The starting design was a helical minibinder of 69 residues, modelled with its second and third helices lying against the target, a DUF2442 domain-containing protein from Bacillota.

Target sequence: MNGRKIISAEINDGNPNAINVKLDNGVLLMLELTPKLHDPKFAEIQTLHLPRTDGSRVYWTNGASLSLDALMALLTDETGSENNT

Starting binder sequence: MSPAVLQVMSEFTAAVNEVKKEPTIEKQTELAQKLMNKVYRKHPAVIEANRPELNRLLNQLQIDLIKSN

Co-folded model of the target and the binder:
């Protein structure tokens, strides 16, 4: 979503592998982070860190971050193939 | 596919239909979160056993909502 800003990011109440991301147009996304868990920084966030936002990205205190474009890519399911990259 | 998985899939489909009745994308995504979490609480064992397939369905629902907006 080009030009959108992130209003909030929080742990999903019903799915511990997911986060809820709210955008400035009111859209609420439920984003499964499983495709990112091959990265050790993201593997850590499931147990130790809460998501935060500065309006343009979601980040965690261990250095992990996801831009809005990266968050949207989680929905398309095609970015996490280990065989292609 | 087991009868329990079919029940969960049916409940996901019913939730999608209810979500699509809302007039705005904001209301649609808010209701989707509520209904999907309700299904998660109702069927925790089935959800855990089938999480990759159910996550794919959740993603497709969200893509469909975004595209209709």
């Amino acid at each position: 979503m080009n030009g959108r800003k992130i209003i909030s990011a929080e742990i999903n109440d019903g799915n511990p592998n997911a986060i809820n991301v709210k955008l400035d147009n009111g859209v609420l996304l439920m984003l499964e982070l499983t495709p990112k868990l091959h990265d050790p920084k993201f593997a850590e966030i499931q147990t130790l860190h809460l998501p935060r936002t500065d309006g343009s990205r979601v980040y965690w205190t261990n250095g992990a971050s996801l831009s809005l474009d990266a968050l949207m890519a989680l929905l398309t399911d095609e970015t996490g193939s280990e065989n292609n990259t | 596919m087991s009868p329990a998985v079919l029940q969960v899939m049916s409940e996901f489909t019913a939730a999608v239909n209810e979500v699509k009745k809302e007039p705005t994308i904001e209301k649609q995504t808010e209701l989707a979160q509520k209904l999907m979490n309700k299904v998660y609480r109702k069927h925790p064992a089935v959800i855990e056993a089938n999480r990759p397939e159910l996550n794919r369905l959740l993603n497709q629902l969200q893509i469909d909502l975004i595209k209709s907006n």

On binder helix 2, Ile25, Glu26, Thr29, Gln33 and Met36 followed the target strand from Gly26 to Met30, while Asn37 and Tyr40 met the target loop around Gly14. Helix 3 spanned the target's Asn15, Glu32, Met30 and Leu75. The binder's Thr29 and Gln62 each hydrogen-bonded to the strand's backbone.

All structures were computed, and changes in binding were judged by a prediction model's interface score rather than by experiment. Each round mutated the best binder so far, called the parent.

## Round 1: Q33K and Q62Y

Together, Q33K and Q62Y were predicted to diminish binding greatly. Both glutamines had touched target Met30, with Gln62 hydrogen-bonding to its backbone. The variant could not be placed reliably, so its contacts were unknown. A bulky tyrosine would probably struggle to reproduce that bond, though the new lysine may also have contributed.

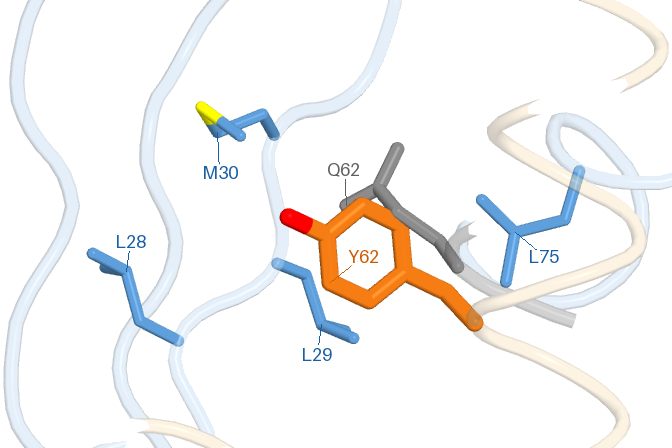
Q62Y is shown with the old side chain in gray, the new one in orange, and target Leu28, Leu29, Met30 and Leu75 in blue. Dashes in these pictures mark polar contacts in a single prediction; the text counts only contacts that most of the models share.

## Round 2: T29L

The T29L variant was far inferior by the score. In helix 2, Thr29 had rested against target Leu28 and hydrogen-bonded to its backbone. Leucine is larger and has no hydroxyl group, so either crowding or the missing bond could have been responsible. No dependable pose emerged to distinguish them.

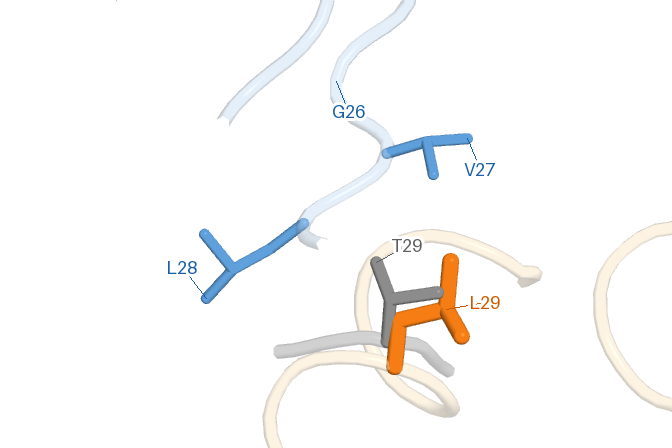
T29L is shown beside target Gly26, Val27 and Leu28.

## Round 3: T29I

T29I was also predicted to diminish binding sharply, and the binder's placement was again uncertain. Isoleucine branches at the same carbon as threonine, making it a closer match in shape than leucine, but it cannot hydrogen-bond to the backbone of target Leu28 either. Both results suggested a need for the small, hydroxyl-bearing side chain.

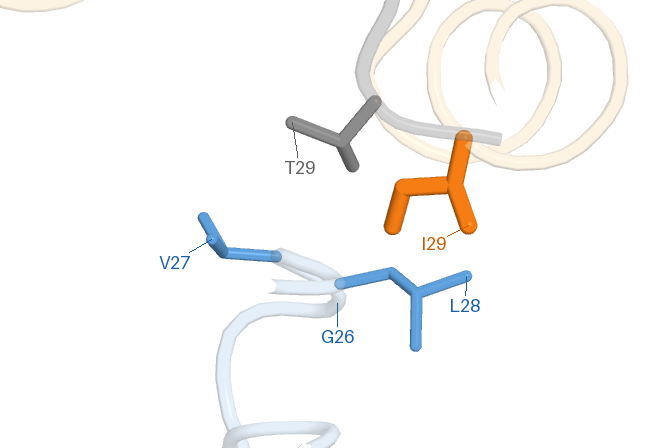
T29I is laid onto the parent's pose, near target Gly26, Val27 and Leu28.

## Round 4: M36Q and I63L

Combining M36Q with I63L gave a design inferior by the score. The binder's Met36 had lain against target Met30, and its Ile63 against target Leu75. Glutamine brings polarity to a greasy contact, while leucine moves a branch point. Either might have loosened the fit, but the modelled complex was too uncertain to tell.

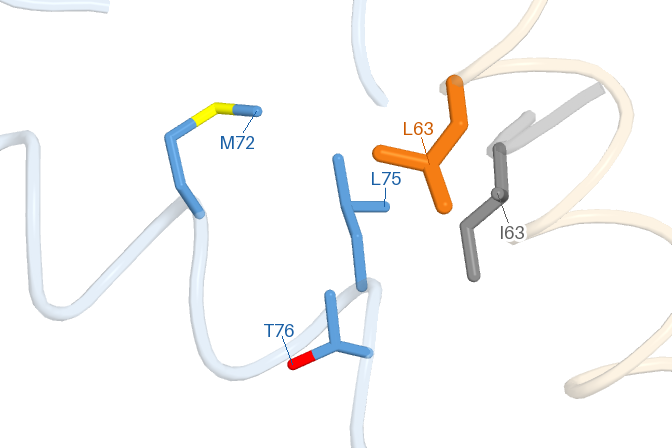
I63L is shown with target Met72, Leu75 and Thr76.

## Round 5: R41F and R51Q

The pair R41F and R51Q left the binder far inferior by the score. Its Arg41 had only grazed target Asp13, whereas its Arg51 had hydrogen-bonded to target Asn15. No trustworthy pose was obtained. Removing two positive charges near the target's acidic Asp13 and Glu32 was one plausible cost, and glutamine's shorter reach another.

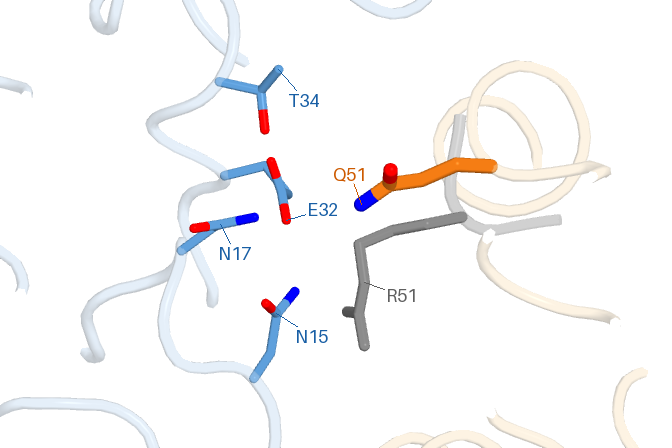
R51Q is shown near target Asn15, Asn17, Glu32 and Thr34.

## Round 6: N59W

On its own, N59W was predicted to diminish binding severely. Asn59, in helix 3, had sat against Leu75 on a target helix. Tryptophan's large ring system may have been a poor substitute for a compact amide there, although without a reliable pose this remained an inference.

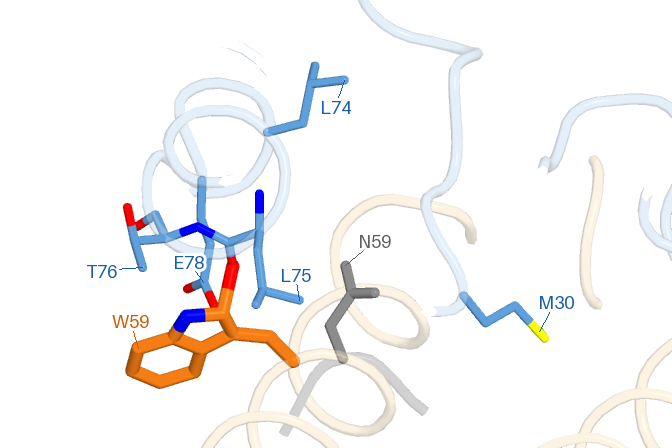
N59W is shown among target Met30, Leu74, Leu75, Thr76 and Glu78.

## Round 7: A32Y and I66F

With A32Y and I66F, the design was far inferior by the score. The binder's Ala32 had brushed target Met30, and its Ile66 had lightly met target Met1, Leu29, Met72 and Leu75. Light contact need not mean there is room for an aromatic ring. Crowding was possible at either site, but the new contacts were unresolved.

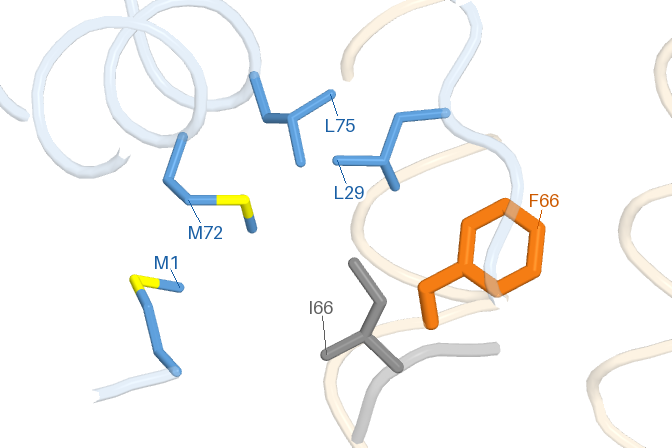
I66F is shown with target Met1, Leu29, Met72 and Leu75.

## Round 8: Q62D

The single mutation Q62D was predicted to diminish binding greatly. Gln62 had touched target Met30 and Leu75 while bonding to the backbone of the former. Aspartate is shorter, negatively charged and normally unable to donate a hydrogen bond. The variant had no clear placement, but the result suggested that glutamine's reach and neutral amide suited this largely hydrophobic spot.

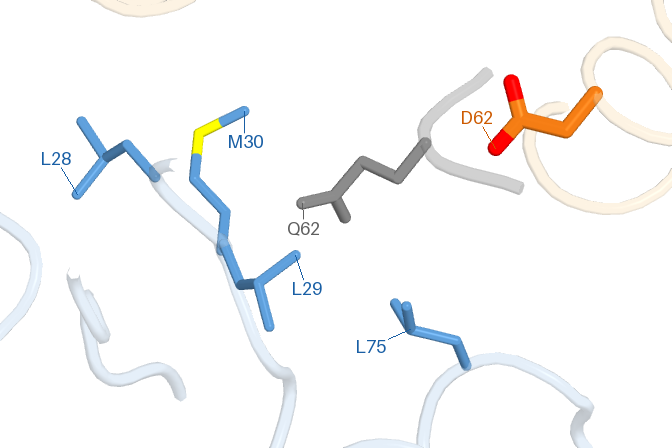
Q62D is laid onto the parent's pose, beside target Leu28, Leu29, Met30 and Leu75.

## Round 9: Q33Y and L58W

A variant carrying Q33Y and L58W was inferior by the score. Both original side chains had leaned on target Met30, and Gln33 also on target Leu28. Two added aromatics may have overfilled the space over the strand, though no credible pose showed this and neither mutation was tested alone.

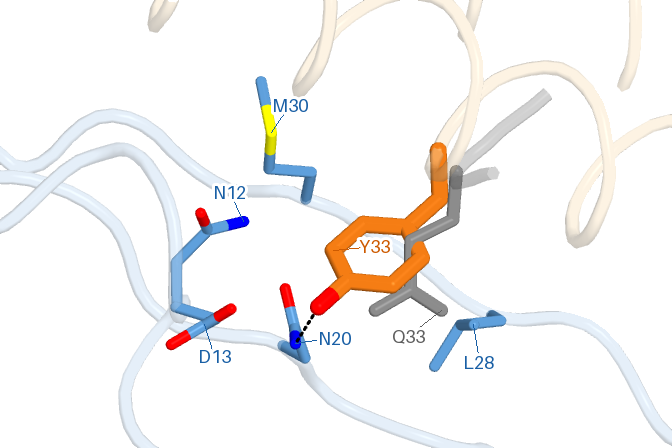
Q33Y is shown with target Asn12, Asp13, Asn20, Leu28 and Met30.

## Round 10: R51Q and Q62F

R51Q with Q62F was predicted to diminish binding steeply. The mutations replaced the side chains that had hydrogen-bonded to target Asn15 and to the backbone of target Met30. The resulting arrangement was uncertain, but phenylalanine's ring cannot form such a bond. The loss fitted the other results at position 62, and the starting design remained the parent.

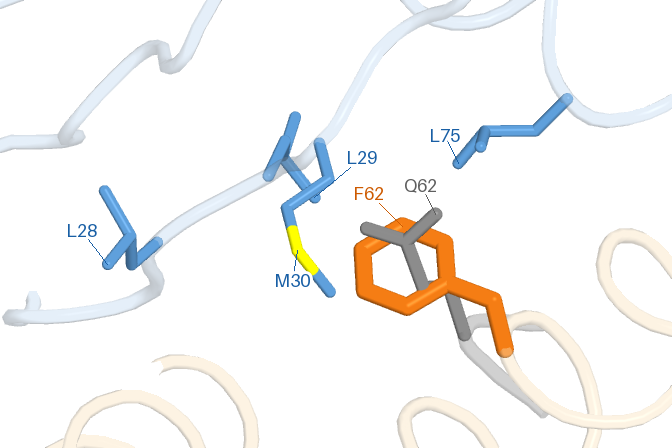
Q62F is laid onto the parent's pose, near target Leu28, Leu29, Met30 and Leu75.

## Round 11: Q33V and N55T

Combining Q33V with N55T gave a design superior by the score, which became the parent. Val33 kept the contact with target Leu28 but not with Met30, and Thr55 lay against target Glu32 as asparagine had. The binder's Tyr40 now reached target Met30, while its Met36 lost that contact. A compact hydrophobic valine plausibly suited the target's leucine, but its effect could not be separated from the threonine's.

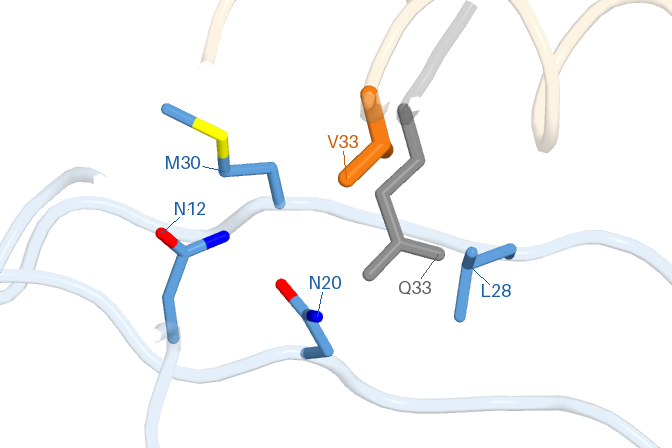
Q33V is shown beside target Asn12, Asn20, Leu28 and Met30.

## Round 12: N37H and Q60N

Adding N37H and Q60N was predicted to diminish binding. The parent's Asn37 had hydrogen-bonded to target Asn12 and touched Gly14. Histidine instead lay against target Asp13 and Gly14, bonding to the latter's backbone. The binder's Tyr40 left target Gly14 and gained a hydrogen bond to target Glu32. These exchanges may have fitted the loop less well. Position 60 had no persistent target contact in either design, though asparagine is less suited to a helix than glutamine.

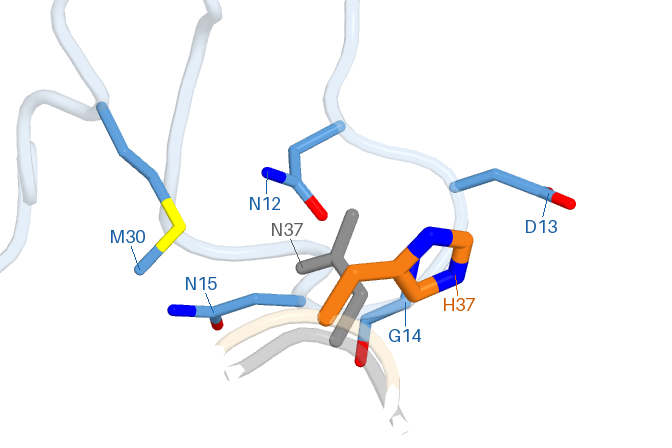
N37H is shown with target Asn12, Asp13, Gly14, Asn15 and Met30.

## Round 13: M1S and V19A

M1S and V19A together were predicted to boost binding greatly, and both were carried forward. Neither site, at the binder's N-terminus and in helix 1, made steady contact with the target before or after. Elsewhere, the binder's Met36 regained target Met30, its Arg51 met target Asn17, and its Ile66 met target Val27. Alanine favors helices more than valine and might have helped the bundle settle, but direct contacts did not explain the gain.

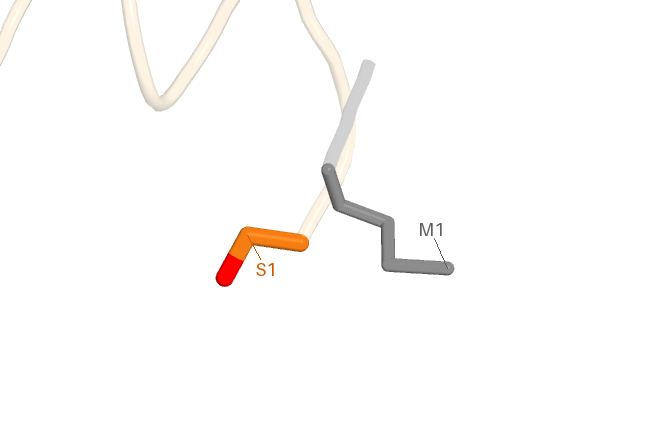
M1S is shown with no target residue close enough to be drawn.

## Round 14: E30M and N59K

The variant with E30M and N59K was inferior by the score. Binder position 30 only skimmed target Leu28 in either form. Lys59 preserved the parent's hydrogen bond to the backbone of target Leu74 and its contact with Leu75, and added a salt bridge to target Asp77. However, the binder's Met36 and Leu58 lost target Met30, and its Arg51 lost target Asn17. Losses across the interface may have outweighed the new charge pair.

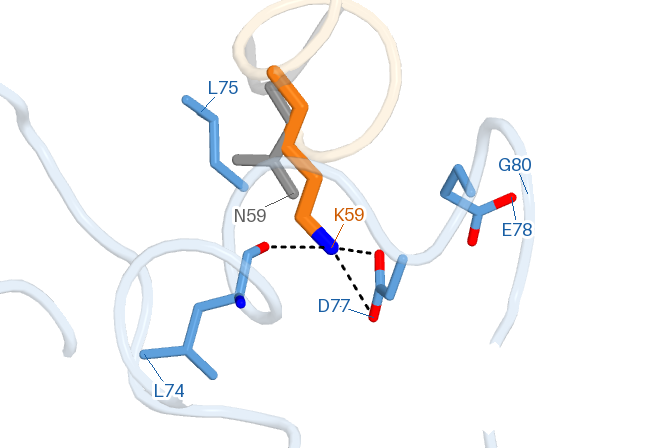
N59K is shown near target Leu74, Leu75, Asp77, Glu78 and Gly80.

## Round 15: Y40Q and R56T

Y40Q and R56T left predicted binding essentially unchanged and were not kept. Gln40 still touched and hydrogen-bonded to target Asn15, but lacked tyrosine's contacts with target Gly14 and Met30. Thr56 gave up a faint contact with target Ser81. Meanwhile, the binder's Arg41 gained target Gly14 and its Arg51 lost target Asn17. The preserved hydrogen bond may have made the ring dispensable.

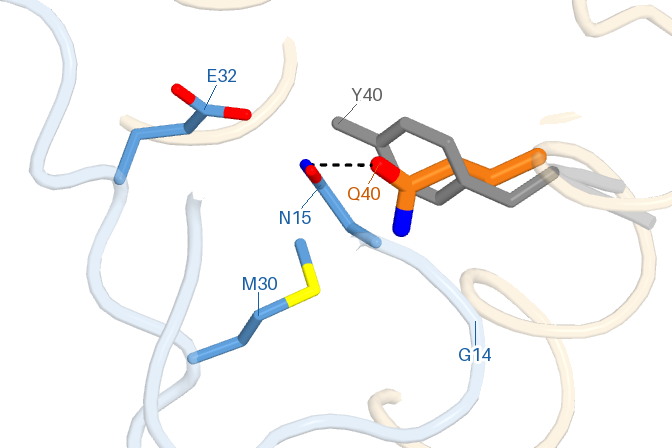
Y40Q is shown with target Gly14, Asn15, Met30 and Glu32.

## Round 16: L58V

L58V alone was superior by the score and joined the parent. Leu58 in helix 3 had pressed against target Met30, which the shorter valine hardly reached. No new contact accounted for the improvement. Less bulk may have let the surrounding residues sit more comfortably, an idea consistent with the poorer result for the tryptophan-containing pair in round 9.

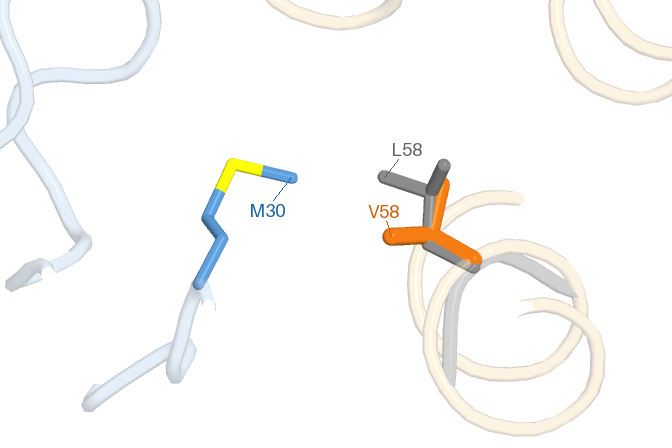
L58V is shown beside target Met30.

## Round 17: R41K

By the score, R41K was about level with the parent, so arginine stayed. Lysine maintained the salt bridge to target Asp13 and also nestled against that residue and Gly14. Either long, positively charged side chain seemed able to serve this acidic spot on the loop.

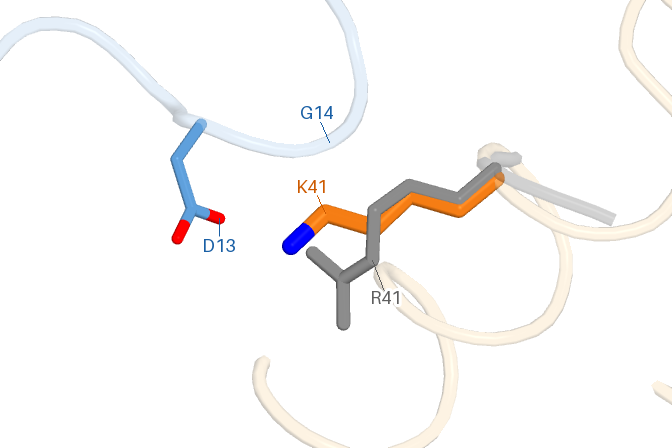
R41K is shown with target Asp13 and Gly14.

## Round 18: R41N and N59L

Pairing R41N with N59L was predicted to diminish binding sharply. Asn41 lost the salt bridge to target Asp13 and merely grazed Gly14. Leu59 lost the bond to the backbone of target Leu74, making only glancing contacts with target Met30, Glu32, Leu74 and Leu75. Each binding helix thus gave up a polar interaction, and either loss could have mattered.

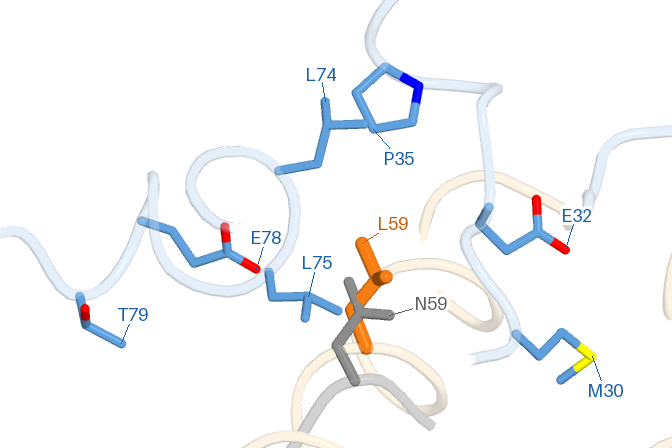
N59L is shown among target Met30, Glu32, Pro35, Leu74, Leu75, Glu78 and Thr79.

## Round 19: N59V and I63M

The design bearing N59V and I63M was far inferior by the score. Val59 touched target Leu75, Glu78 and Thr79 but made no hydrogen bond to the backbone of Leu74. Met63 kept isoleucine's contact with target Leu75 and lost Thr76. As in round 18, the missing backbone bond was a likely cost, although the second mutation prevented a firm assignment.

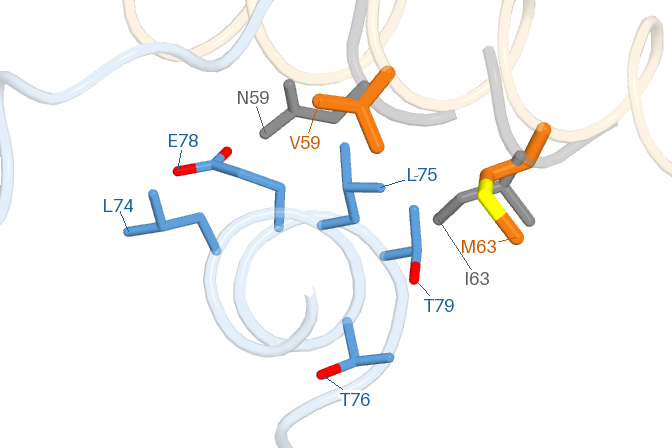
N59V and I63M are shown with target Leu74, Leu75, Thr76, Glu78 and Thr79.

## The resulting design

The best design overall came from round 16. It carried M1S, V19A, Q33V, N55T and L58V, was far superior to the start by the score, and had a confidently predicted interface.

Final binder sequence: SSPAVLQVMSEFTAAVNEAKKEPTIEKQTELAVKLMNKVYRKHPAVIEANRPELTRLVNQLQIDLIKSN

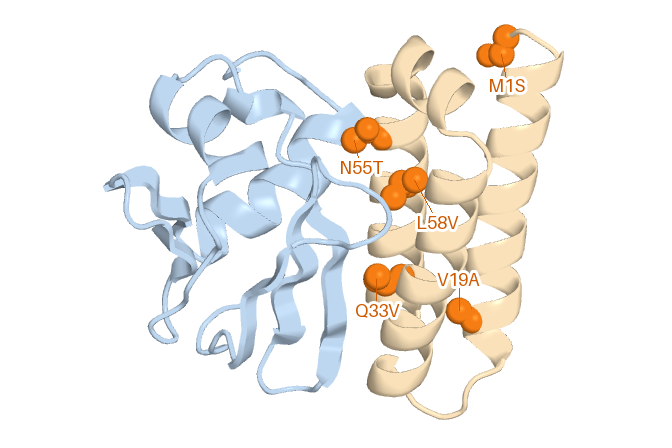
The whole final complex is shown with the target in pale blue, the binder in pale orange, and the side chains that differ from the start as orange spheres.

## What the predictions favored

The predictions favored a binder that hydrogen-bonded to the target's backbone through neutral polar side chains: Thr29 to target Leu28, Gln62 to target Met30, and Asn59 to target Leu74. Every variant that altered one of these was inferior by the score, including a single mutation at each site.

Around those bonds, the binder's hydrophobic Ile25, Val33, Met36 and Ile66 covered the target strand from Val27 to Met30, and its Ile63 met target Leu75 and Thr76. Compact side chains were favored at binder position 58 and, less certainly, at 33. Away from the interface, the binder's Ser1 and Ala19 were favored as a pair.

At the target's loop, the preferred design offered Asn37 to target Asn12 and Asp13, a hydrogen-bonding residue at position 40 to target Asn15, and a positive charge at position 41 to target Asp13. Further modelled salt bridges joined binder Glu26, Arg51 and Arg56 to target Lys22, Glu32 and Glu82, respectively, though none was tested in isolation.

The predictions argued against hydrophobic replacements for the backbone-bonding residues and, on evidence from paired mutations only, against removing the positive charges at binder positions 41 and 51 or adding aromatic bulk at 32, 33, 58 and 66.